Scientist: One glutamate stands out on this target. It sits in a helix, among asparagine, histidine and serine, and several of the nanobody's loops reach for it. The target is a DUF771 domain-containing protein, possibly one domain of it, and the binder is a nanobody (VHH).
Target: MIELLNLDVLNNIIDSRILMNSPQNKEDELTAWWDIEDLKRECKKGNQWCIDMLNYPPFKNELTKLKIVYYPKHNREGYSMVAKQMKQWLIENHSIIRESASIFRTS
Starting nanobody: QVQLQESGGGLVQPGGSLRLSCAASGSLSYKPQLGWYRQAPGKQREPVAISFSNGTVWYAEPVKGRFTISRDNAQNKVYLQMNSLKPEDTAVYYCWLGRYGYTGESWGQGTQVTVSS

Predicted complex (target, then binder):
Amino acid sequence: MIELLNLDVLNNIIDSRILMNSPQNKEDELTAWWDIEDLKRECKKGNQWCIDMLNYPPFKNELTKLKIVYYPKHNREGYSMVAKQMKQWLIENHSIIRESASIFRTS
Amino acid sequence: QVQLQESGGGLVQPGGSLRLSCAASGSLSYKPQLGWYRQAPGKQREPVAISFSNGTVWYAEPVKGRFTISRDNAQNKVYLQMNSLKPEDTAVYYCWLGRYGYTGESWGQGTQVTVSS
């Protein structure tokens, strides 16, 4: 009963364990590359949200510098991502991604 | 619960320098995300400098080469060194901290920076 009063702590533990130890982590270790559909599935967000997130200048700069995301140069190219590194980046930067959504969705 | 307090703002002439400080109280999360944002009158709050969880830093184009974010983990402080200040830098500056494991983000109250002759 008293432990239920620490929902924030419990949610942090649950979120951390789901993100770090989920079956999807094992699947990502077998998959070398993600496309935009993989990102949509991981983020549980729509196509435009994911594109906006990837193109938000702080994130684009970081993801390009780390060589995690390869941005299309032509209209018919898709996004390509290093699956394991992208998943880890999303986990480690969850807070800034959530905070920034109000900015990059407006832009 | 982390509380943030900014300091170091003020009135400065163009070309001058200020160092903003952000002191965090309470425990910090592992691999925090840190940021400085600013809001000019009548404009939306915008990011100025962001330190990602791995410690790499992004700067907004208008401030590159003039502003430097840094931190002192032992004192739980984040800094923004602002050099070669311009009137366009006039804004309220906010410190932001993101914590691993939950969405309890913390904002400071803001500190006014005014660059004017």
Which residue is it, and what surrounds it?

Colleague: It's the target's E92. Numbering simply runs along each chain as shown, so the nanobody positions aren't Kabat numbers. In the starting model, binder K31 forms a salt bridge with E92, while the side chains of Q33 and S53 hydrogen-bond to its backbone. Nearby, binder I50, F52 and W58 cover a greasy patch around target P58, and W96 packs on target S95, I96 and E99. Keep in mind that every structure here is modelled, and each shift in binding is a computed prediction that no experiment has confirmed.

Scientist: Step one makes two changes, F52L in CDR2 and Y102W in CDR3. Does the F52L, Y102W variant enhance binding of the binder to the target?

Colleague: No, it is predicted to reduce binding by a large margin, so the parent sequence stays as it is. F52 packs on target P58, F59, E62, W89 and I96, and Y102 gives a backbone hydrogen bond to S95. The model can't settle on a placement for the variant. Leucine's lack of an aromatic ring may matter, but the two changes can't be separated.

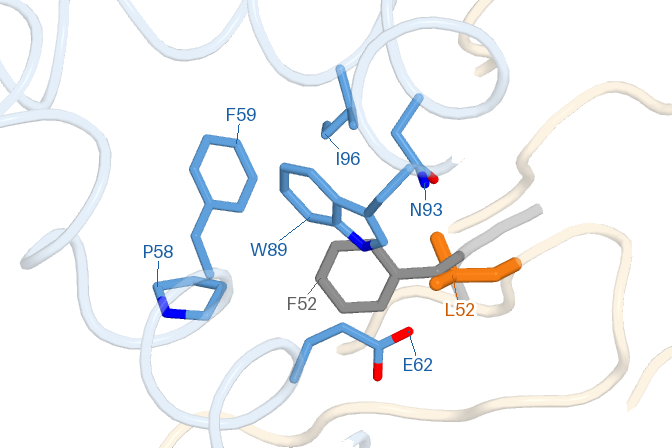
F52L laid onto the earlier design's pose, near target P58, F59, E62, W89, N93 and I96; the old side chain is gray, the new one orange and the target blue. Only one of the repeated predictions is pictured each time, with dashes for its possible hydrogen bonds; only those that persist from model to model count as bonds in the text.

Scientist: Next, I50N and S53T, both in CDR2. Does the pair sacrifice binding strength?

Colleague: Yes, a great deal of predicted strength is sacrificed, and neither change is kept. I50 packs on target P58 and I96, and S53 holds E92 and N93. Again the variant has no reliable modelled placement. Putting a polar asparagine against a greasy patch is a likely problem, though S53T could contribute too.

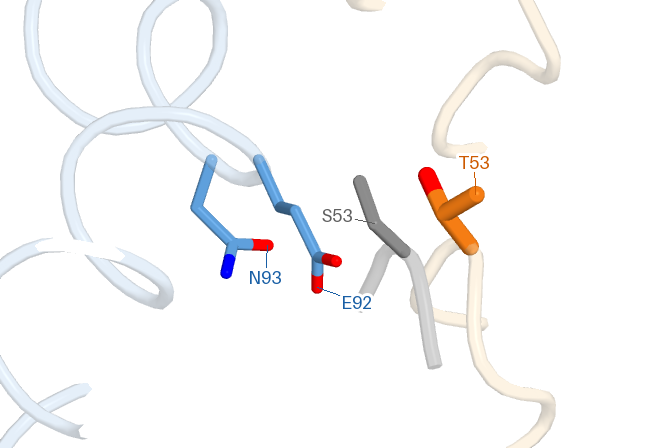
S53T laid onto the earlier design's pose, with target E92 and N93.

Scientist: Step three is a single change in CDR2, N54S. What's the verdict?

Colleague: Favourable: predicted binding improves by a large margin, and S54 joins the parent sequence. Both N54 and S54 hydrogen-bond to target E62. Elsewhere, S53 now bonds to E92 itself instead of its backbone, and Y102 loses its backbone bond to S95. These contacts don't explain so large a gain.

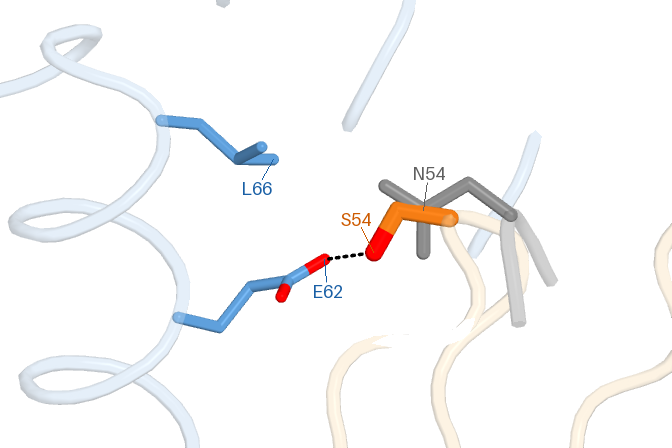
N54S, with target E62 and L66.

Scientist: With S54 in place, would S53H help or hurt the interaction with the target?

Colleague: Neither, really; the prediction is about level, and S53 stays. In the parent sequence, S53 hydrogen-bonds to target E92 and N93 and packs on E92. H53 keeps only the bond to E92. Q33 also loses its bond to the backbone of S95, and F52 its packing on W89. Position 53 seems able to take a larger polar side chain.

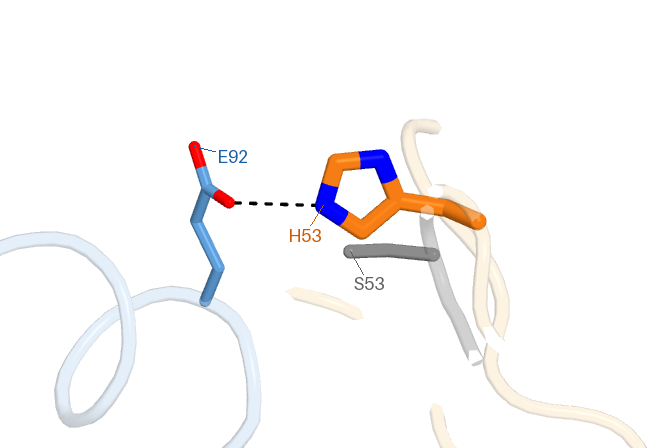
S53H, with the old binder laid onto the new pose, beside target E92.

Scientist: Step five trims two greasy CDR2 side chains, I50V and W58F. Does this variant enhance binding?

Colleague: No, predicted binding falls sharply, and both changes are dropped. I50 packs on target P58 and I96, while W58 covers P57, P58 and N61. The variant has no dependable modelled pose. Both replacements are still greasy but smaller, so lost bulk is a plausible reason. Which one matters more is unknown.

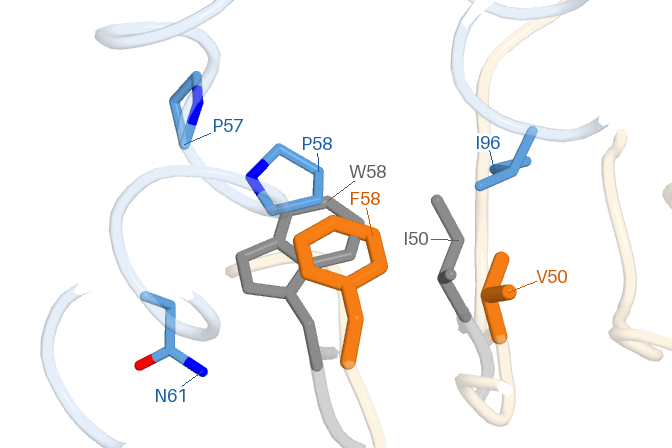
W58F and I50V laid onto the earlier design's pose, with target P57, P58, N61 and I96.

Scientist: Now E105S, near the end of CDR3. Does it sacrifice binding strength?

Colleague: No, predicted strength improves, and S105 is carried forward. In the starting model, E105 lies close to target E99, negative beside negative; in the current parent sequence it has no steady contact. S105 hydrogen-bonds to E99, and W96 gains a bond there too, although S53 loses its side-chain bonds to E92 and N93. Removing a negative charge near a glutamate probably helps.

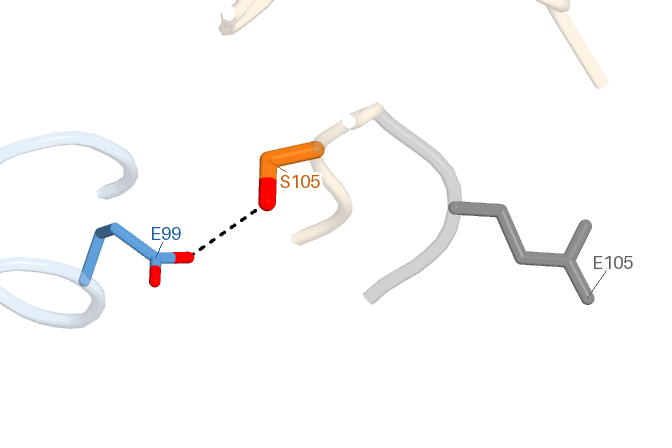
E105S, with the old binder laid onto the new pose, beside target E99.

Scientist: What's the verdict on F52E with S53N?

Colleague: Unfavourable, with weaker predicted binding, so F52 and S53 remain. F52 packs across target P58, F59, E62, W89 and I96, whereas E52 makes no steady contact. N53 loses the packing on E92 and the backbone bond to N93. The nanobody also sits differently in the model. A charged side chain is a poor stand-in for a greasy ring, though S53N's share can't be isolated.

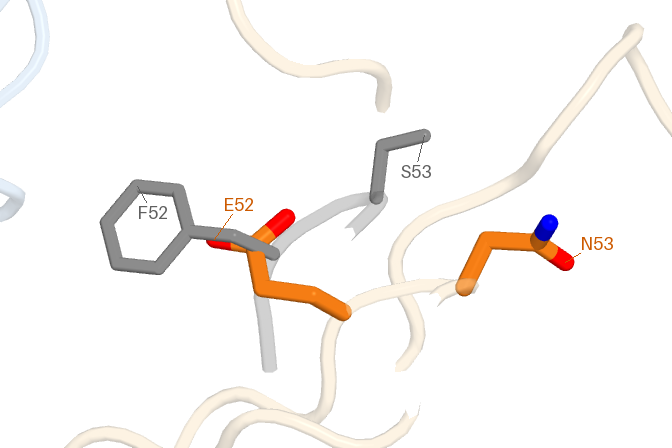
F52E and S53N, with the old binder laid onto the new pose; no target residue is close enough to be drawn.

Scientist: Would R99G, in CDR3, help or hurt?

Colleague: Neither; predicted binding is about the same, and R99 stays. In the parent sequence, R99 only grazes target S95. G99 makes a backbone hydrogen bond to S95, and S54 begins to pack on L66. Against that, K31 loses its salt bridge with E92, and Q33 its bonds to the backbone of S95 and I96. The arginine side chain seems to add little.

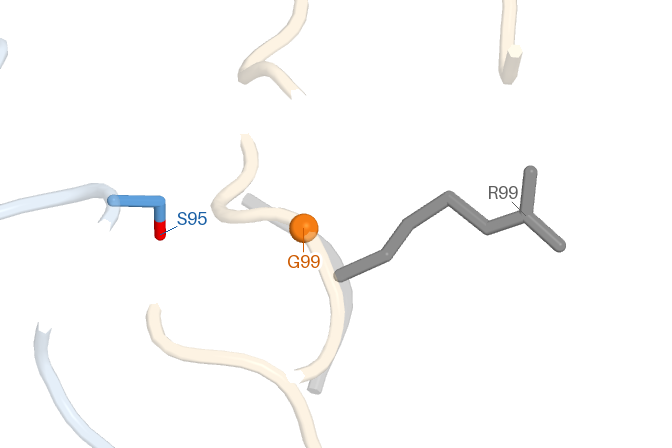
R99G, with target S95.

Scientist: Back to position 54, with S54Y. Does it enhance binding?

Colleague: No, it is predicted to reduce binding, and S54 stays. S54 bonds to target E62, but Y54 bonds to E92 instead. K31 loses its salt bridge with E92, Q33 its bond to the backbone of S95, and F52 its packing on W89. Tyrosine is much bulkier than serine, which may disturb its neighbours.

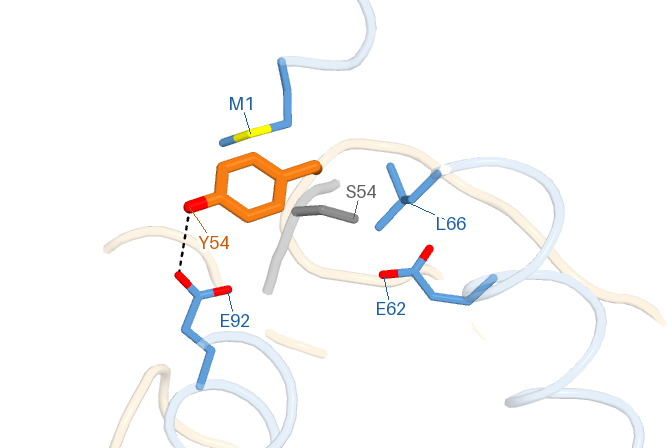
S54Y, with target M1, E62, L66 and E92.

Scientist: Does W96I, in the middle of CDR3, sacrifice binding strength?

Colleague: Yes, a large share of predicted strength goes, so W96 is kept. W96 packs on target S95, I96 and E99 and hydrogen-bonds to E99. The isoleucine packs only on E99. Framework residues Y37 and P47 pick up contacts with S100, I103 and Y56, yet they don't make up the difference. Isoleucine is smaller and has no ring, so it probably can't cover the same surface.

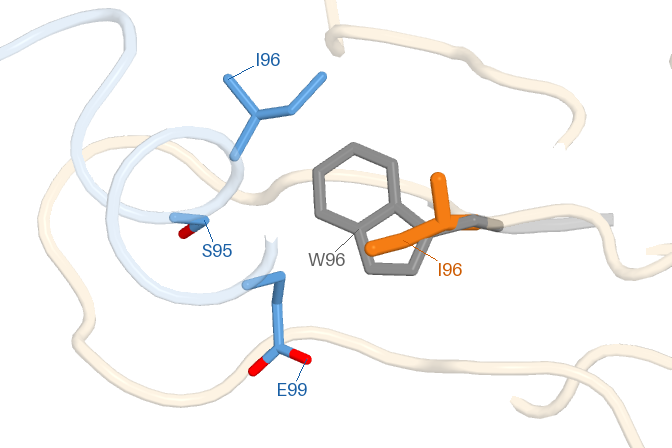
W96I, with target S95, I96 and E99.

Scientist: Then the opposite idea, adding bulk: I50W and T103W. What's the verdict?

Colleague: Unfavourable, with far weaker predicted binding, and both changes are set aside. W50 actually touches more of the target, packing on Y56, P58, F59 and I96 where I50 packs on P58 and I96. W103 packs on H94 and R98, where T103 touches H94 alone. W96 loses its bond to E99. Two tryptophans may simply be too bulky here, but their effects aren't separable.

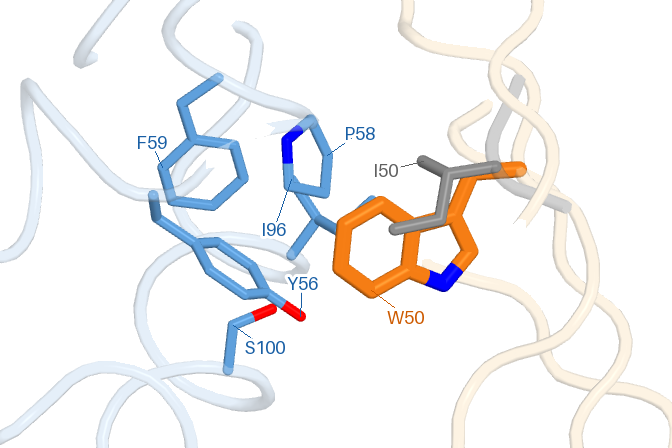
I50W, with target Y56, P58, F59, I96 and S100.

Scientist: Would a smaller change at that CDR3 position, T103V, help or hurt?

Colleague: Neither; the prediction barely moves, and T103 stays. T103 packs on target H94, and V103 makes no steady contact. Meanwhile, Q33 packs on S95, and S53 regains hydrogen bonds to E92 and N93. The threonine's contact seems dispensable.

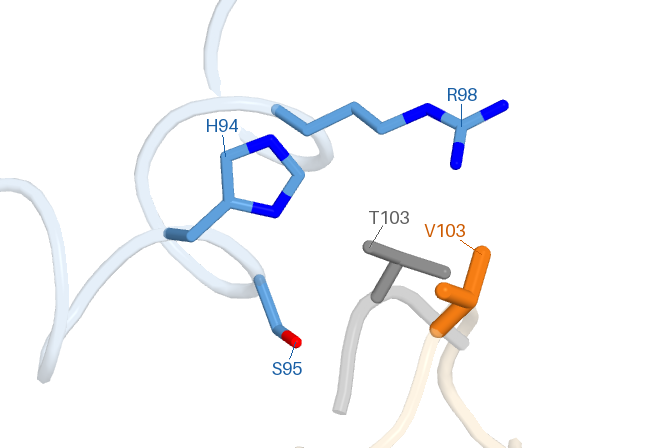
T103V, with target H94, S95 and R98.

Scientist: Does S53D enhance binding?

Colleague: No, it is predicted to weaken binding, and S53 is retained. S53 packs on target E92 and gives a backbone bond to N93. D53 ends up near E62, another negative charge. S54 gains packing on L66 and R99 a backbone bond to S95, but K31's salt bridge and Q33's bonds to the backbone of S95 and I96 disappear. Repulsion between like charges is the likely cause.

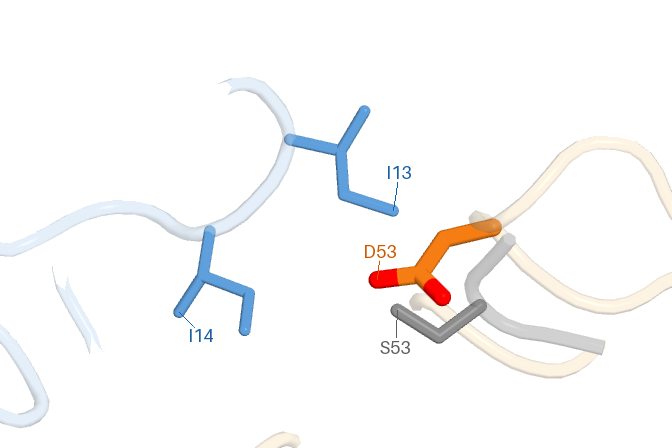
S53D, with the old binder laid onto the new pose, near target I13 and I14.

Scientist: And stripping that side chain away with S53G: does it sacrifice strength?

Colleague: No, predicted strength is roughly preserved, though with no gain, so S53 stays. G53 has no steady contact with the target. Q33 loses its packing on N93 and its bond to the backbone of S95, and F52 loses W89, while S54 packs on L66. The serine side chain looks expendable.

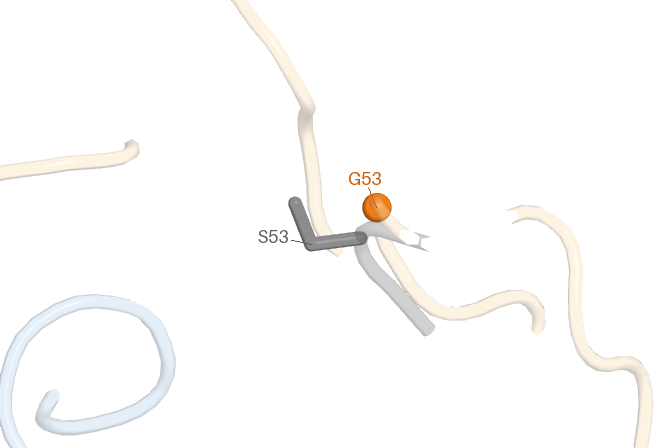
S53G, with the old binder laid onto the new pose; no target residue is close enough to be drawn.

Scientist: What's the verdict on Y100R, in CDR3?

Colleague: Neutral: predicted binding is about unchanged, and Y100 stays. Y100 packs on target E92. R100 does too and adds a salt bridge, as opposite charges allow, but K31 loses its own salt bridge with the same glutamate. That looks like a trade rather than a gain.

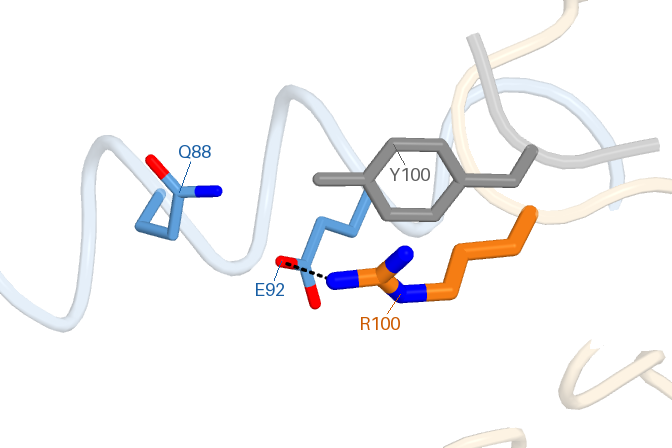
Y100R, with target Q88 and E92.

Scientist: So would removing the other positive charge, with K31V in CDR1, help or hurt?

Colleague: Neither, by the prediction, and K31 remains. V31 gives up the salt bridge with target E92 and makes no steady contact. Q33 gains a bond to N93 but loses those to the backbone of S95 and I96. S54 and P47 gain packing on L66 and Y56. That salt bridge appears to contribute little overall.

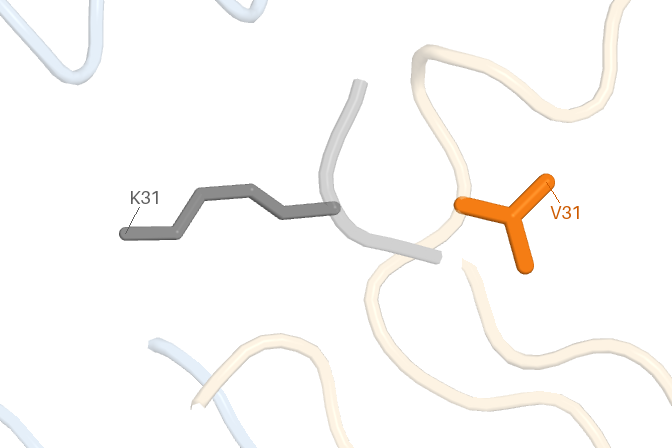
K31V, with the old binder laid onto the new pose; no target residue is close enough to be drawn.

Scientist: Now Q33N in CDR1, together with T103S in CDR3. Does this variant enhance binding?

Colleague: Yes, it is predicted to enhance binding, and both changes enter the parent sequence. Q33 bonds to the backbone of target E92, S95 and I96 and packs on N93 and I96. N33 bonds to N93 and still packs on I96. S103 loses T103's contact with H94. R99 and G101 gain backbone bonds to S95 and E92, while S53 lets go of both E92 and N93. The shorter asparagine may suit N93, but T103S could share the credit.

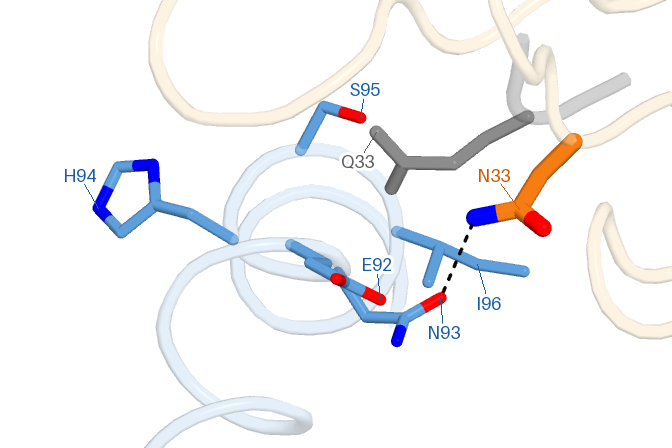
Q33N, with target E92, N93, H94, S95 and I96.

Scientist: Which design ends up best, then?

Colleague: This one, which carries Q33N, N54S, T103S and E105S and is predicted to bind far better than the start.
Best design: QVQLQESGGGLVQPGGSLRLSCAASGSLSYKPNLGWYRQAPGKQREPVAISFSSGTVWYAEPVKGRFTISRDNAQNKVYLQMNSLKPEDTAVYYCWLGRYGYSGSSWGQGTQVTVSS

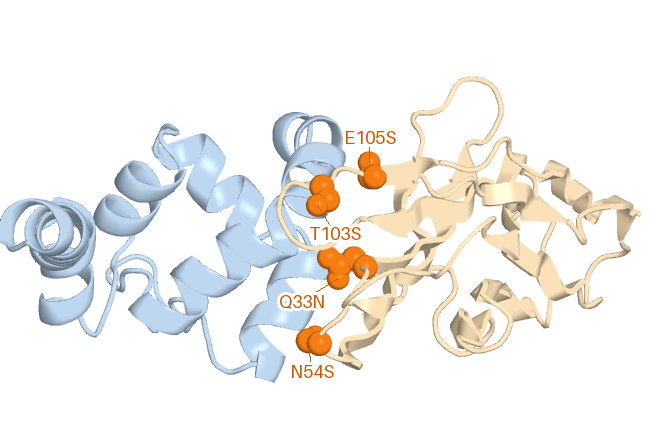
The whole final complex, target pale blue and binder pale orange, with the side chains that differ from the start as orange spheres.

Scientist: What does this target want from a binder?

Colleague: The predictions favor a greasy core on the nanobody: isoleucine at 50, phenylalanine at 52 and tryptophan at 58, set against target P57, P58, F59 and I96. Every replacement tried there scores worse in prediction, but always alongside a second change, so each residue's own share is uncertain. The case for tryptophan at 96 is cleaner, because W96I alone costs a lot.

Scientist: And the polar positions?

Colleague: At 54, a small serine facing E62 is favored over asparagine or tyrosine. At 33, asparagine looks promising, though it was only tried with T103S. Position 53 tolerates serine, histidine or glycine, but not aspartate. Single changes at 31, 99, 100 and 103 make little predicted difference.

Scientist: What should a designer avoid?

Colleague: Avoid negative charges facing E62, E92 and E99: S53D looks worse, and E105S looks better. Don't trim the greasy core or put polar groups in it. And don't count contacts as proof of strength, since the variant with W50 touches more of the target yet is predicted to bind far more weakly.